Q: The target is a thioesterase domain-containing protein from Ectothiorhodospiraceae: MTVSDQENARQALQSDLHTLIPLSGYMEIRISALGPAHIELEAPLGPNHNHAGTGFAGAIYSVAVLAGWALLRHATRQAGVDAELVIADAQMHYQRPVTGDIVAHTAITPEQLAELTHRLGSGRRVRLPLVIQVGDPEDPDATLQGRYFARP

The starting design is a 64-residue minibinder: MSDRERRVRGILRRYLRDMRDLVSRLAYDLREAGSDEERAEVIAEFRRRAGRYLVRFVNQLLEA

Structure prediction before any mutation:
């Protein structure tokens, strides 16, 4: 896949996100990086700040959750399978205030990608635990441990 | 624009965003610091993170 194809995929997924989840547009969420097995979302602090001028906890959570959702949507569409994607539960840890853009990073392993493709291709659902890092992935401001399900 | 140019622009954009956010963190932490000791800790943390970001940035450019 060329860089131009990746950029087209990124833009299409971002348009899809805003169409399917209108709140993401009001939050000004954008997909700032996209690969076959990783994604980065960002949102500006302005519409997403709390009363103290740092990131609102609900907005931070939403950007993180949508990073996982968008990556899985990308992966299923690359695999040529339609899937319903839901998050069944999530545990969010806030380590420190977010004082700049809200930036969320997540990835799936080759094993998770293979399992997703195989199970959905045979009509079976898949459980996918994801960890999403907000801020610096090596020292995050917040982390989300989410359990996603993909159903054919 | 060439594929290399697009990759480099992405690396630059992410580095600038990360540094801007780090400076925002520094400004916030300095306002919250109540002692010279706390200010020194805030500045030391900024130095550590800035250094790590620079190394990552250079490595990404070398791989572009």

Where do they meet?

A: The binder's first helix runs from target Val3, past strands bearing Ser32, Glu40 and Glu42, to the loop from Arg96 to Asp101. Its second helix faces an acidic target loop containing Asp136, Glu138 and Asp139. All structures and changes in binding described here are computed, not measured.

Q: Does the R17K mutant hold onto the target as well as the starting design?

A: No, it is predicted to hold far less well. Binder Arg17, in the first helix, forms salt bridges with target Glu40 and Glu42 and rests against Val103. With lysine, no reliable bound arrangement emerges. The charge is the same, so arginine's reach and broad guanidinium group probably matter.

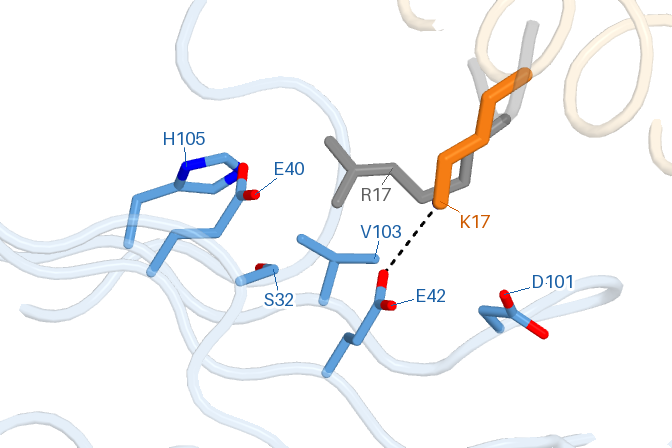
R17K, with the old side chain gray, the new one orange and target residues, including Glu40, Glu42 and Val103, blue. Each close-up shows one of several predicted models, with close polar atoms joined by dashes; the text goes by what most predictions agree on, which may be fewer bonds.

Q: Before I order G51A, does it hurt binding?

A: No, it is predicted to help, and becomes the best design so far. Neither glycine nor alanine at this second-helix position keeps a steady contact with the target. Alanine favors helices and may steady the binder. Elsewhere, binder Arg17 gains a hydrogen bond to target Ser32.

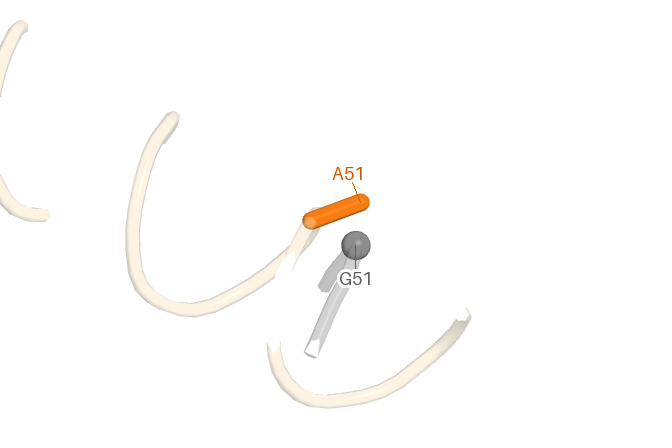
G51A, with no target residue close enough to be drawn.

Q: Is D21N predicted to strengthen or weaken binding?

A: To strengthen it, so Asn21 is carried forward. Binder Asp21, in the first helix, lies against target Gly100 and Asp101 and hydrogen-bonds to the Asp101 backbone, bringing negative charges together. Asparagine keeps those contacts and presumably relieves the repulsion.

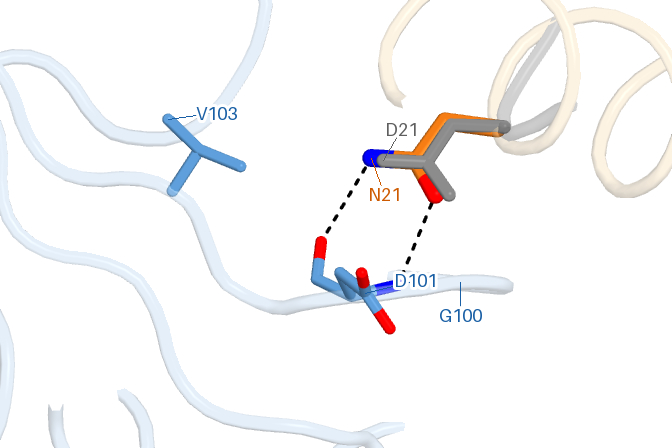
D21N beside target Gly100, Asp101 and Val103.

Q: Assess whether N21R damages binding.

A: It does, severely, in the prediction. Arginine touches target Gly100 and Gly135, and its backbone hydrogen-bonds to Thr99, but asparagine's bond to Asp101 is gone. Binder Arg20 also loses its salt bridge to Asp101. The long side chain seems to fit poorly despite its complementary charge, and Asn21 stays.

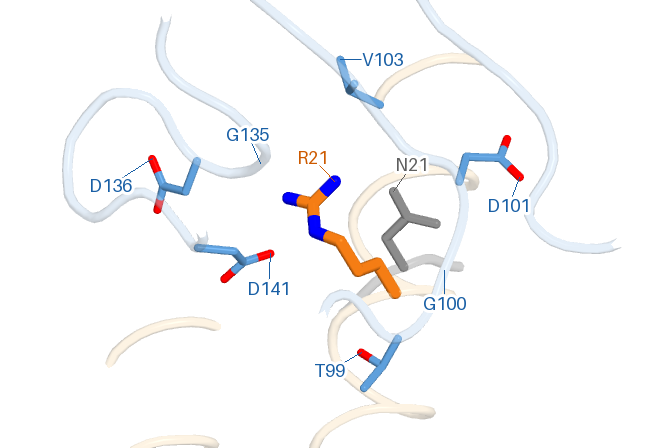
N21R near target Thr99, Gly100, Asp101 and Gly135.

Q: How does Y28I alter recognition of the target?

A: Predicted recognition becomes much worse. Binder Tyr28, late in the first helix, lies against target Thr54, Pro97 and Thr99. Isoleucine reaches only Thr99, and binder Arg17 loses its bond to Ser32. A shorter, branched side chain apparently cannot cover the same surface.

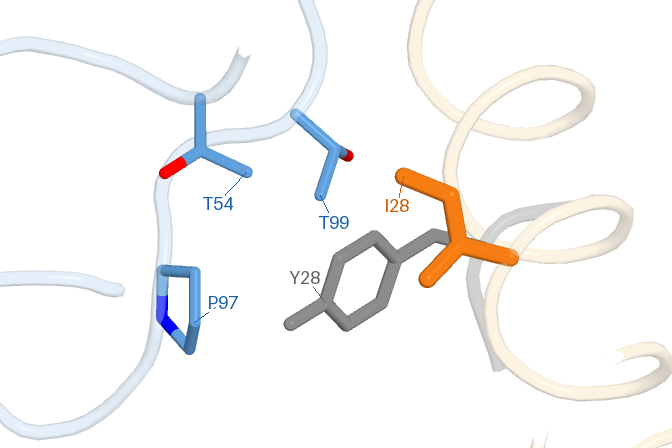
Y28I with target Thr54, Pro97 and Thr99.

Q: Does R13Q hold on as well as the best design so far?

A: Yes, about as well in the prediction, so it is not adopted. Binder Arg13, in the first helix, forms a salt bridge with target Glu42 but sits near the positive Arg30. Glutamine makes no lasting contact, while binder Arg14 gains a hydrogen bond to the Ser32 backbone. The losses and gains may cancel.

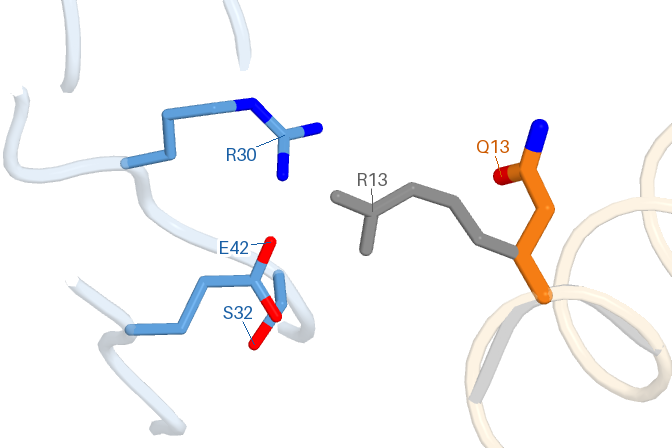
R13Q near target Arg30, Ser32 and Glu42.

Q: Would ordering N21H cost me any binding?

A: Yes, predicted binding suffers badly. Asparagine's fit against target Gly100 and Asp101 gives way to a complex with no dependable placement. Together with the arginine result, this suggests that the position needs a small side chain.

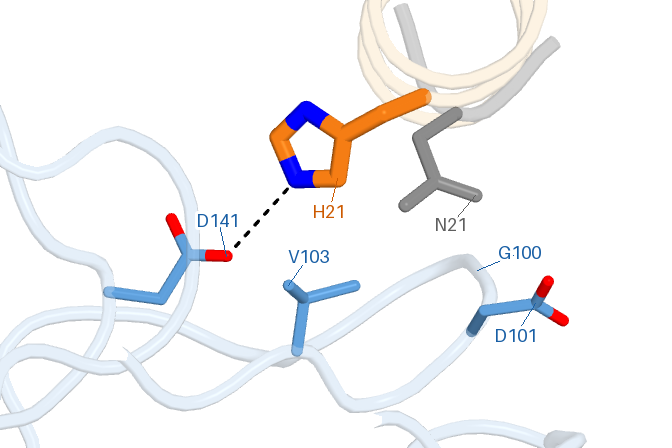
N21H beside target Gly100, Asp101 and Val103.

Q: Should R13S strengthen or weaken binding?

A: Neither; predicted binding stays about the same, and Arg13 remains. Serine gives up both the attraction to target Glu42 and the repulsion from Arg30, and binder Arg14 again bonds to the Ser32 backbone. As with glutamine, little seems to depend on contacts from position 13.

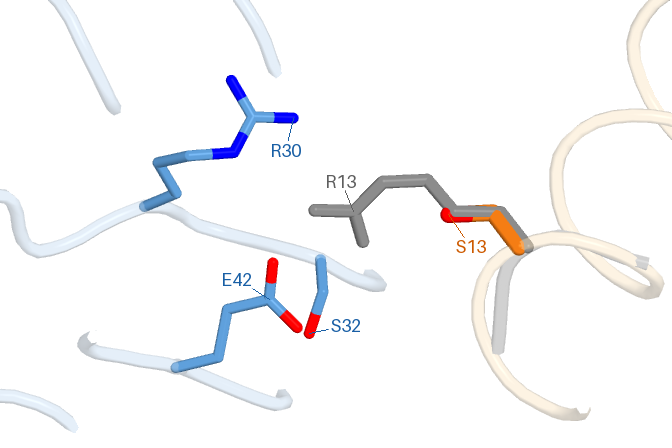
R13S near target Arg30, Ser32 and Glu42.

Q: Assess whether R7M and R13Y together damage binding.

A: They don't; predicted binding improves, and this mutant becomes the best design so far. Early in the first helix, methionine touches target Val3 as arginine did, but offers it a nonpolar partner. Tyr13 replaces the salt bridge and nearby like charge with hydrogen bonds to target Arg30 and Glu42, and leans on Glu42. Binder Arg14 gains its bond to the Ser32 backbone. This mutant alone cannot show which substitution is responsible.

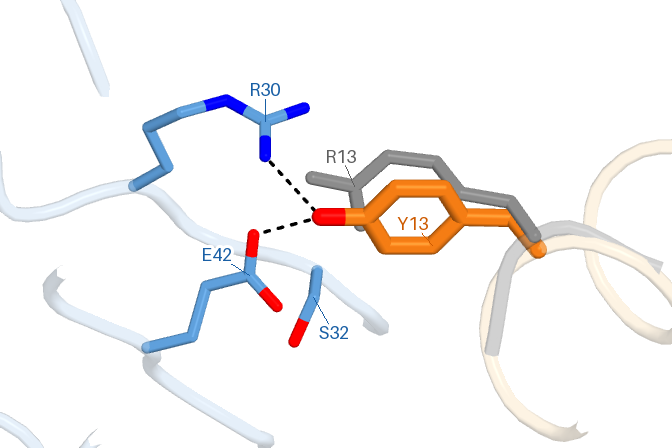
R13Y with target Arg30, Ser32 and Glu42.

Q: What does R17F do to recognition?

A: It is predicted to worsen sharply. Arginine bonds with target Ser32, Glu40 and Glu42 and touches Val103, whereas the phenylalanine mutant has no convincing bound position. A nonpolar ring might suit Val103, but offers the glutamates neither charge nor hydrogen bonds.

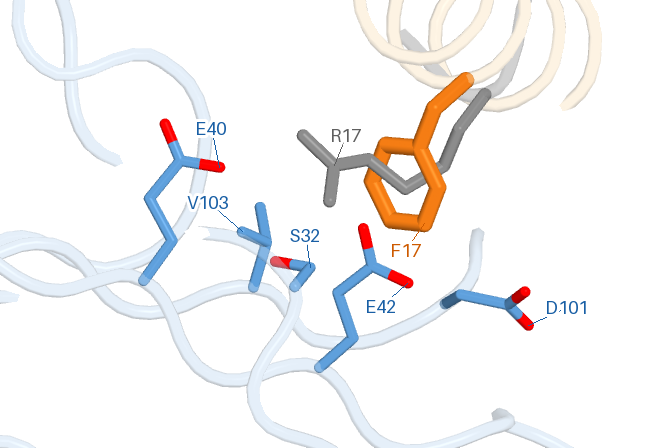
R17F among target Ser32, Glu40, Glu42 and Val103.

Q: Does the R14Q mutant keep its hold on the target?

A: Not fully; its predicted hold is weaker. Binder Arg14, in the first helix, hydrogen-bonds to the backbone of target Ser32 and rests against Ala33. Glutamine loses these contacts and only grazes Glu40, perhaps because it is too short.

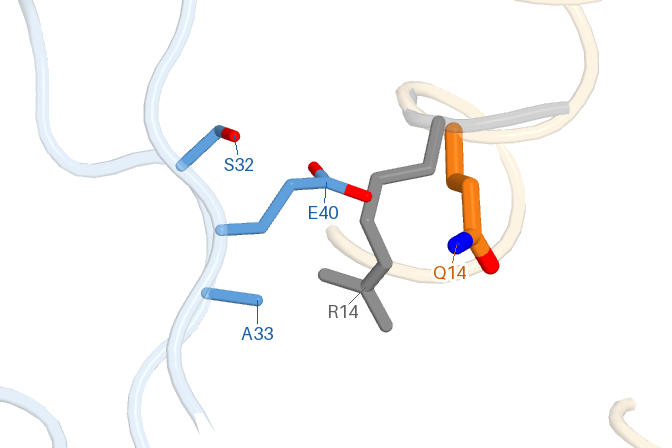
R14Q near target Ser32, Ala33 and Glu40.

Q: Before R14K goes on the order sheet, does it hurt binding?

A: Yes, binding is expected to suffer, so Arg14 stays. Lysine forms a salt bridge with target Glu40 in place of the contacts with Ser32 and Ala33. Arginine's fit against that strand appears to be worth more than the new charge pair.

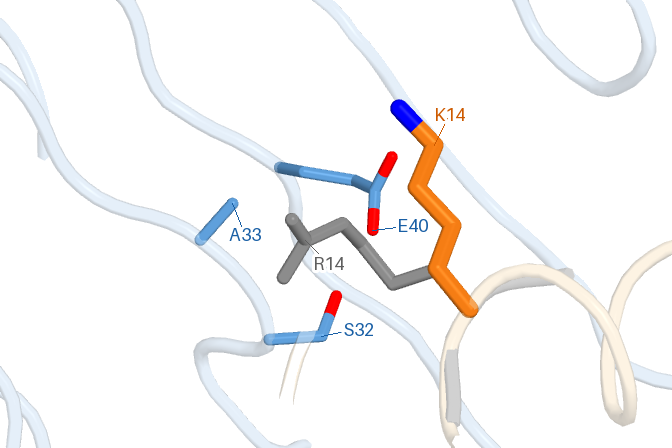
R14K near target Ser32, Ala33 and Glu40.

Q: Which way is R6I predicted to move binding?

A: It strengthens predicted binding and joins the best design so far. Binder Arg6, early in the first helix, touches target Val3 and Glu7. Isoleucine keeps these and adds Ser4, while binder Asp3 gains a hydrogen bond to Ser4. A compact hydrophobic side chain probably sits more snugly against this target helix.

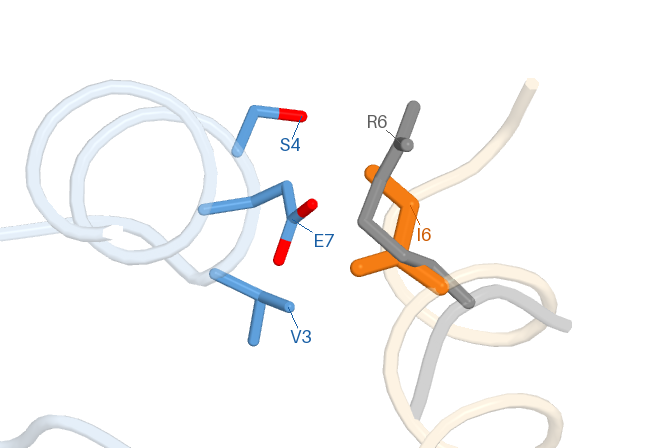
R6I with target Val3, Ser4 and Glu7.

Q: Assess whether Y28F does any damage.

A: It doesn't; predicted binding is stable, and Tyr28 is kept. Phenylalanine covers target Thr54, Pro97 and Thr99 just as tyrosine does. Given the isoleucine result, the aromatic ring seems important and the hydroxyl dispensable.

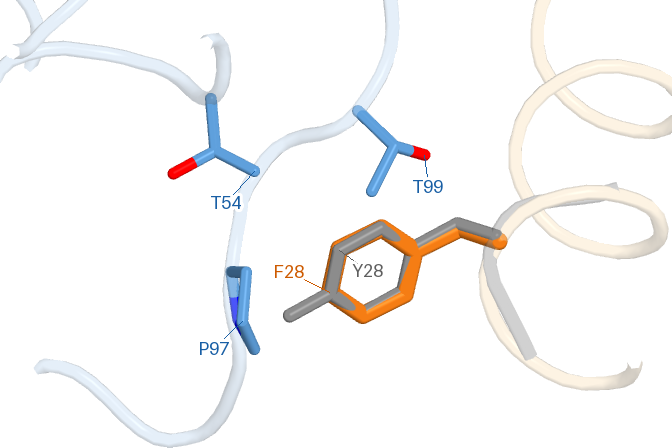
Y28F with target Thr54, Pro97 and Thr99.

Q: How does R17S change the way the binder recognises the target?

A: Predicted recognition deteriorates greatly. Serine only brushes target Glu42, giving up arginine's bonds to Ser32 and the glutamates and its contact with Val103. Binder Arg14 pairs with Glu40 but leaves Ala33, and binder Ile6 loses touch with Glu7. Arg17 thus appears to help position the whole helix.

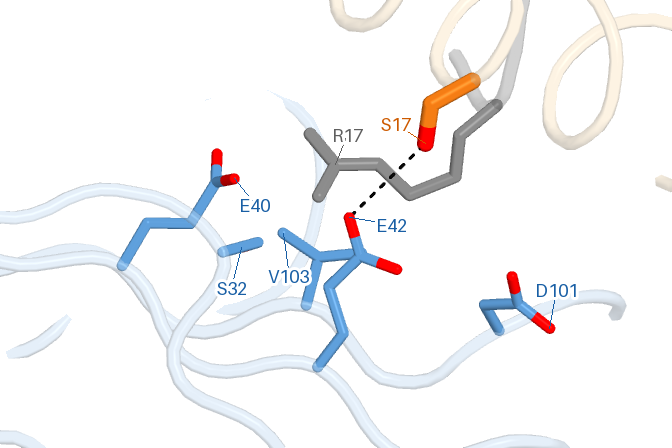
R17S among target Ser32, Glu40, Glu42 and Val103.

Q: Does Y13R hold onto the target as well as before?

A: Yes, just about as well by prediction, and Tyr13 stays. Tyrosine's hydrogen bonds to target Arg30 and Glu42 revert to a salt bridge with Glu42 and a like charge near Arg30, while binder Arg17 gains contact with Asp101. This suggests that the earlier joint gain owed more to R7M, though that substitution is never assessed alone.

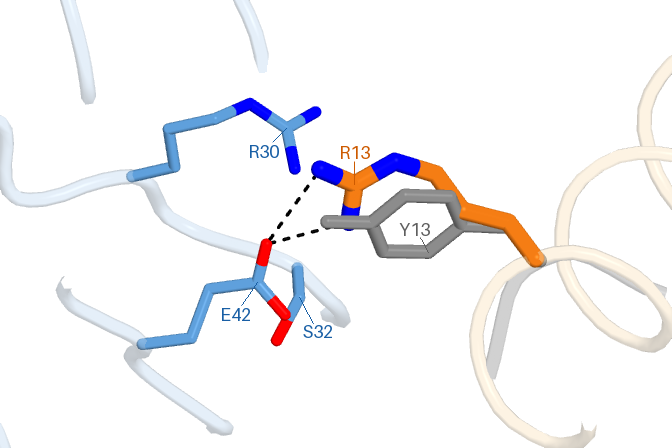
Y13R near target Arg30, Ser32 and Glu42.

Q: Which design is best overall?

A: The one carrying R6I, R7M, R13Y, D21N and G51A, which is predicted to bind far better than the start, with a confidently modelled interface.

Its sequence is: MSDREIMVRGILYRYLRDMRNLVSRLAYDLREAGSDEERAEVIAEFRRRAARYLVRFVNQLLEA

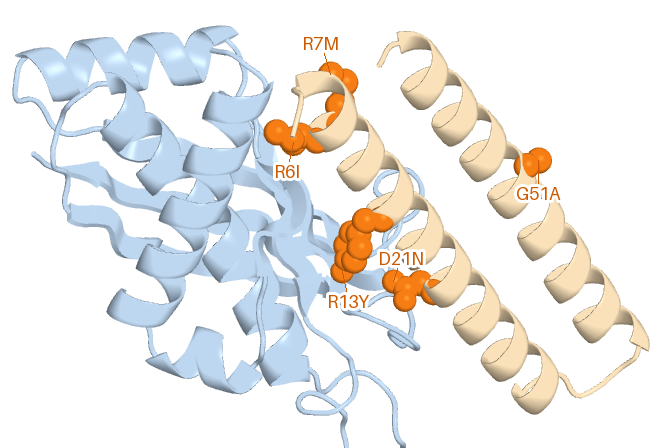
The final complex, with the target pale blue, the binder pale orange and the side chains that differ from the start as orange spheres.

Q: What does this target want from a binder?

A: The predictions favor arginine at binder position 17, facing target Glu40 and Glu42, and at 14, against Ser32 and Ala33. They favor a small, neutral hydrogen-bonding residue at 21 beside Asp101, and an aromatic ring at 28 over Thr54, Pro97 and Thr99. Near target Val3, they favor hydrophobic side chains at 6 and probably 7. Position 13 is tolerant, and alanine is preferred to glycine at 51, away from the target.

Binder Arg20, Arg25, Arg49 and Arg52 also pair with acidic target residues, and Tyr53 bonds to Asp136, but these positions are not varied, so their importance is unknown.

The predictions argue against replacing Arg14 or Arg17, even with lysine, against bulk or negative charge at 21, and against losing the ring at 28.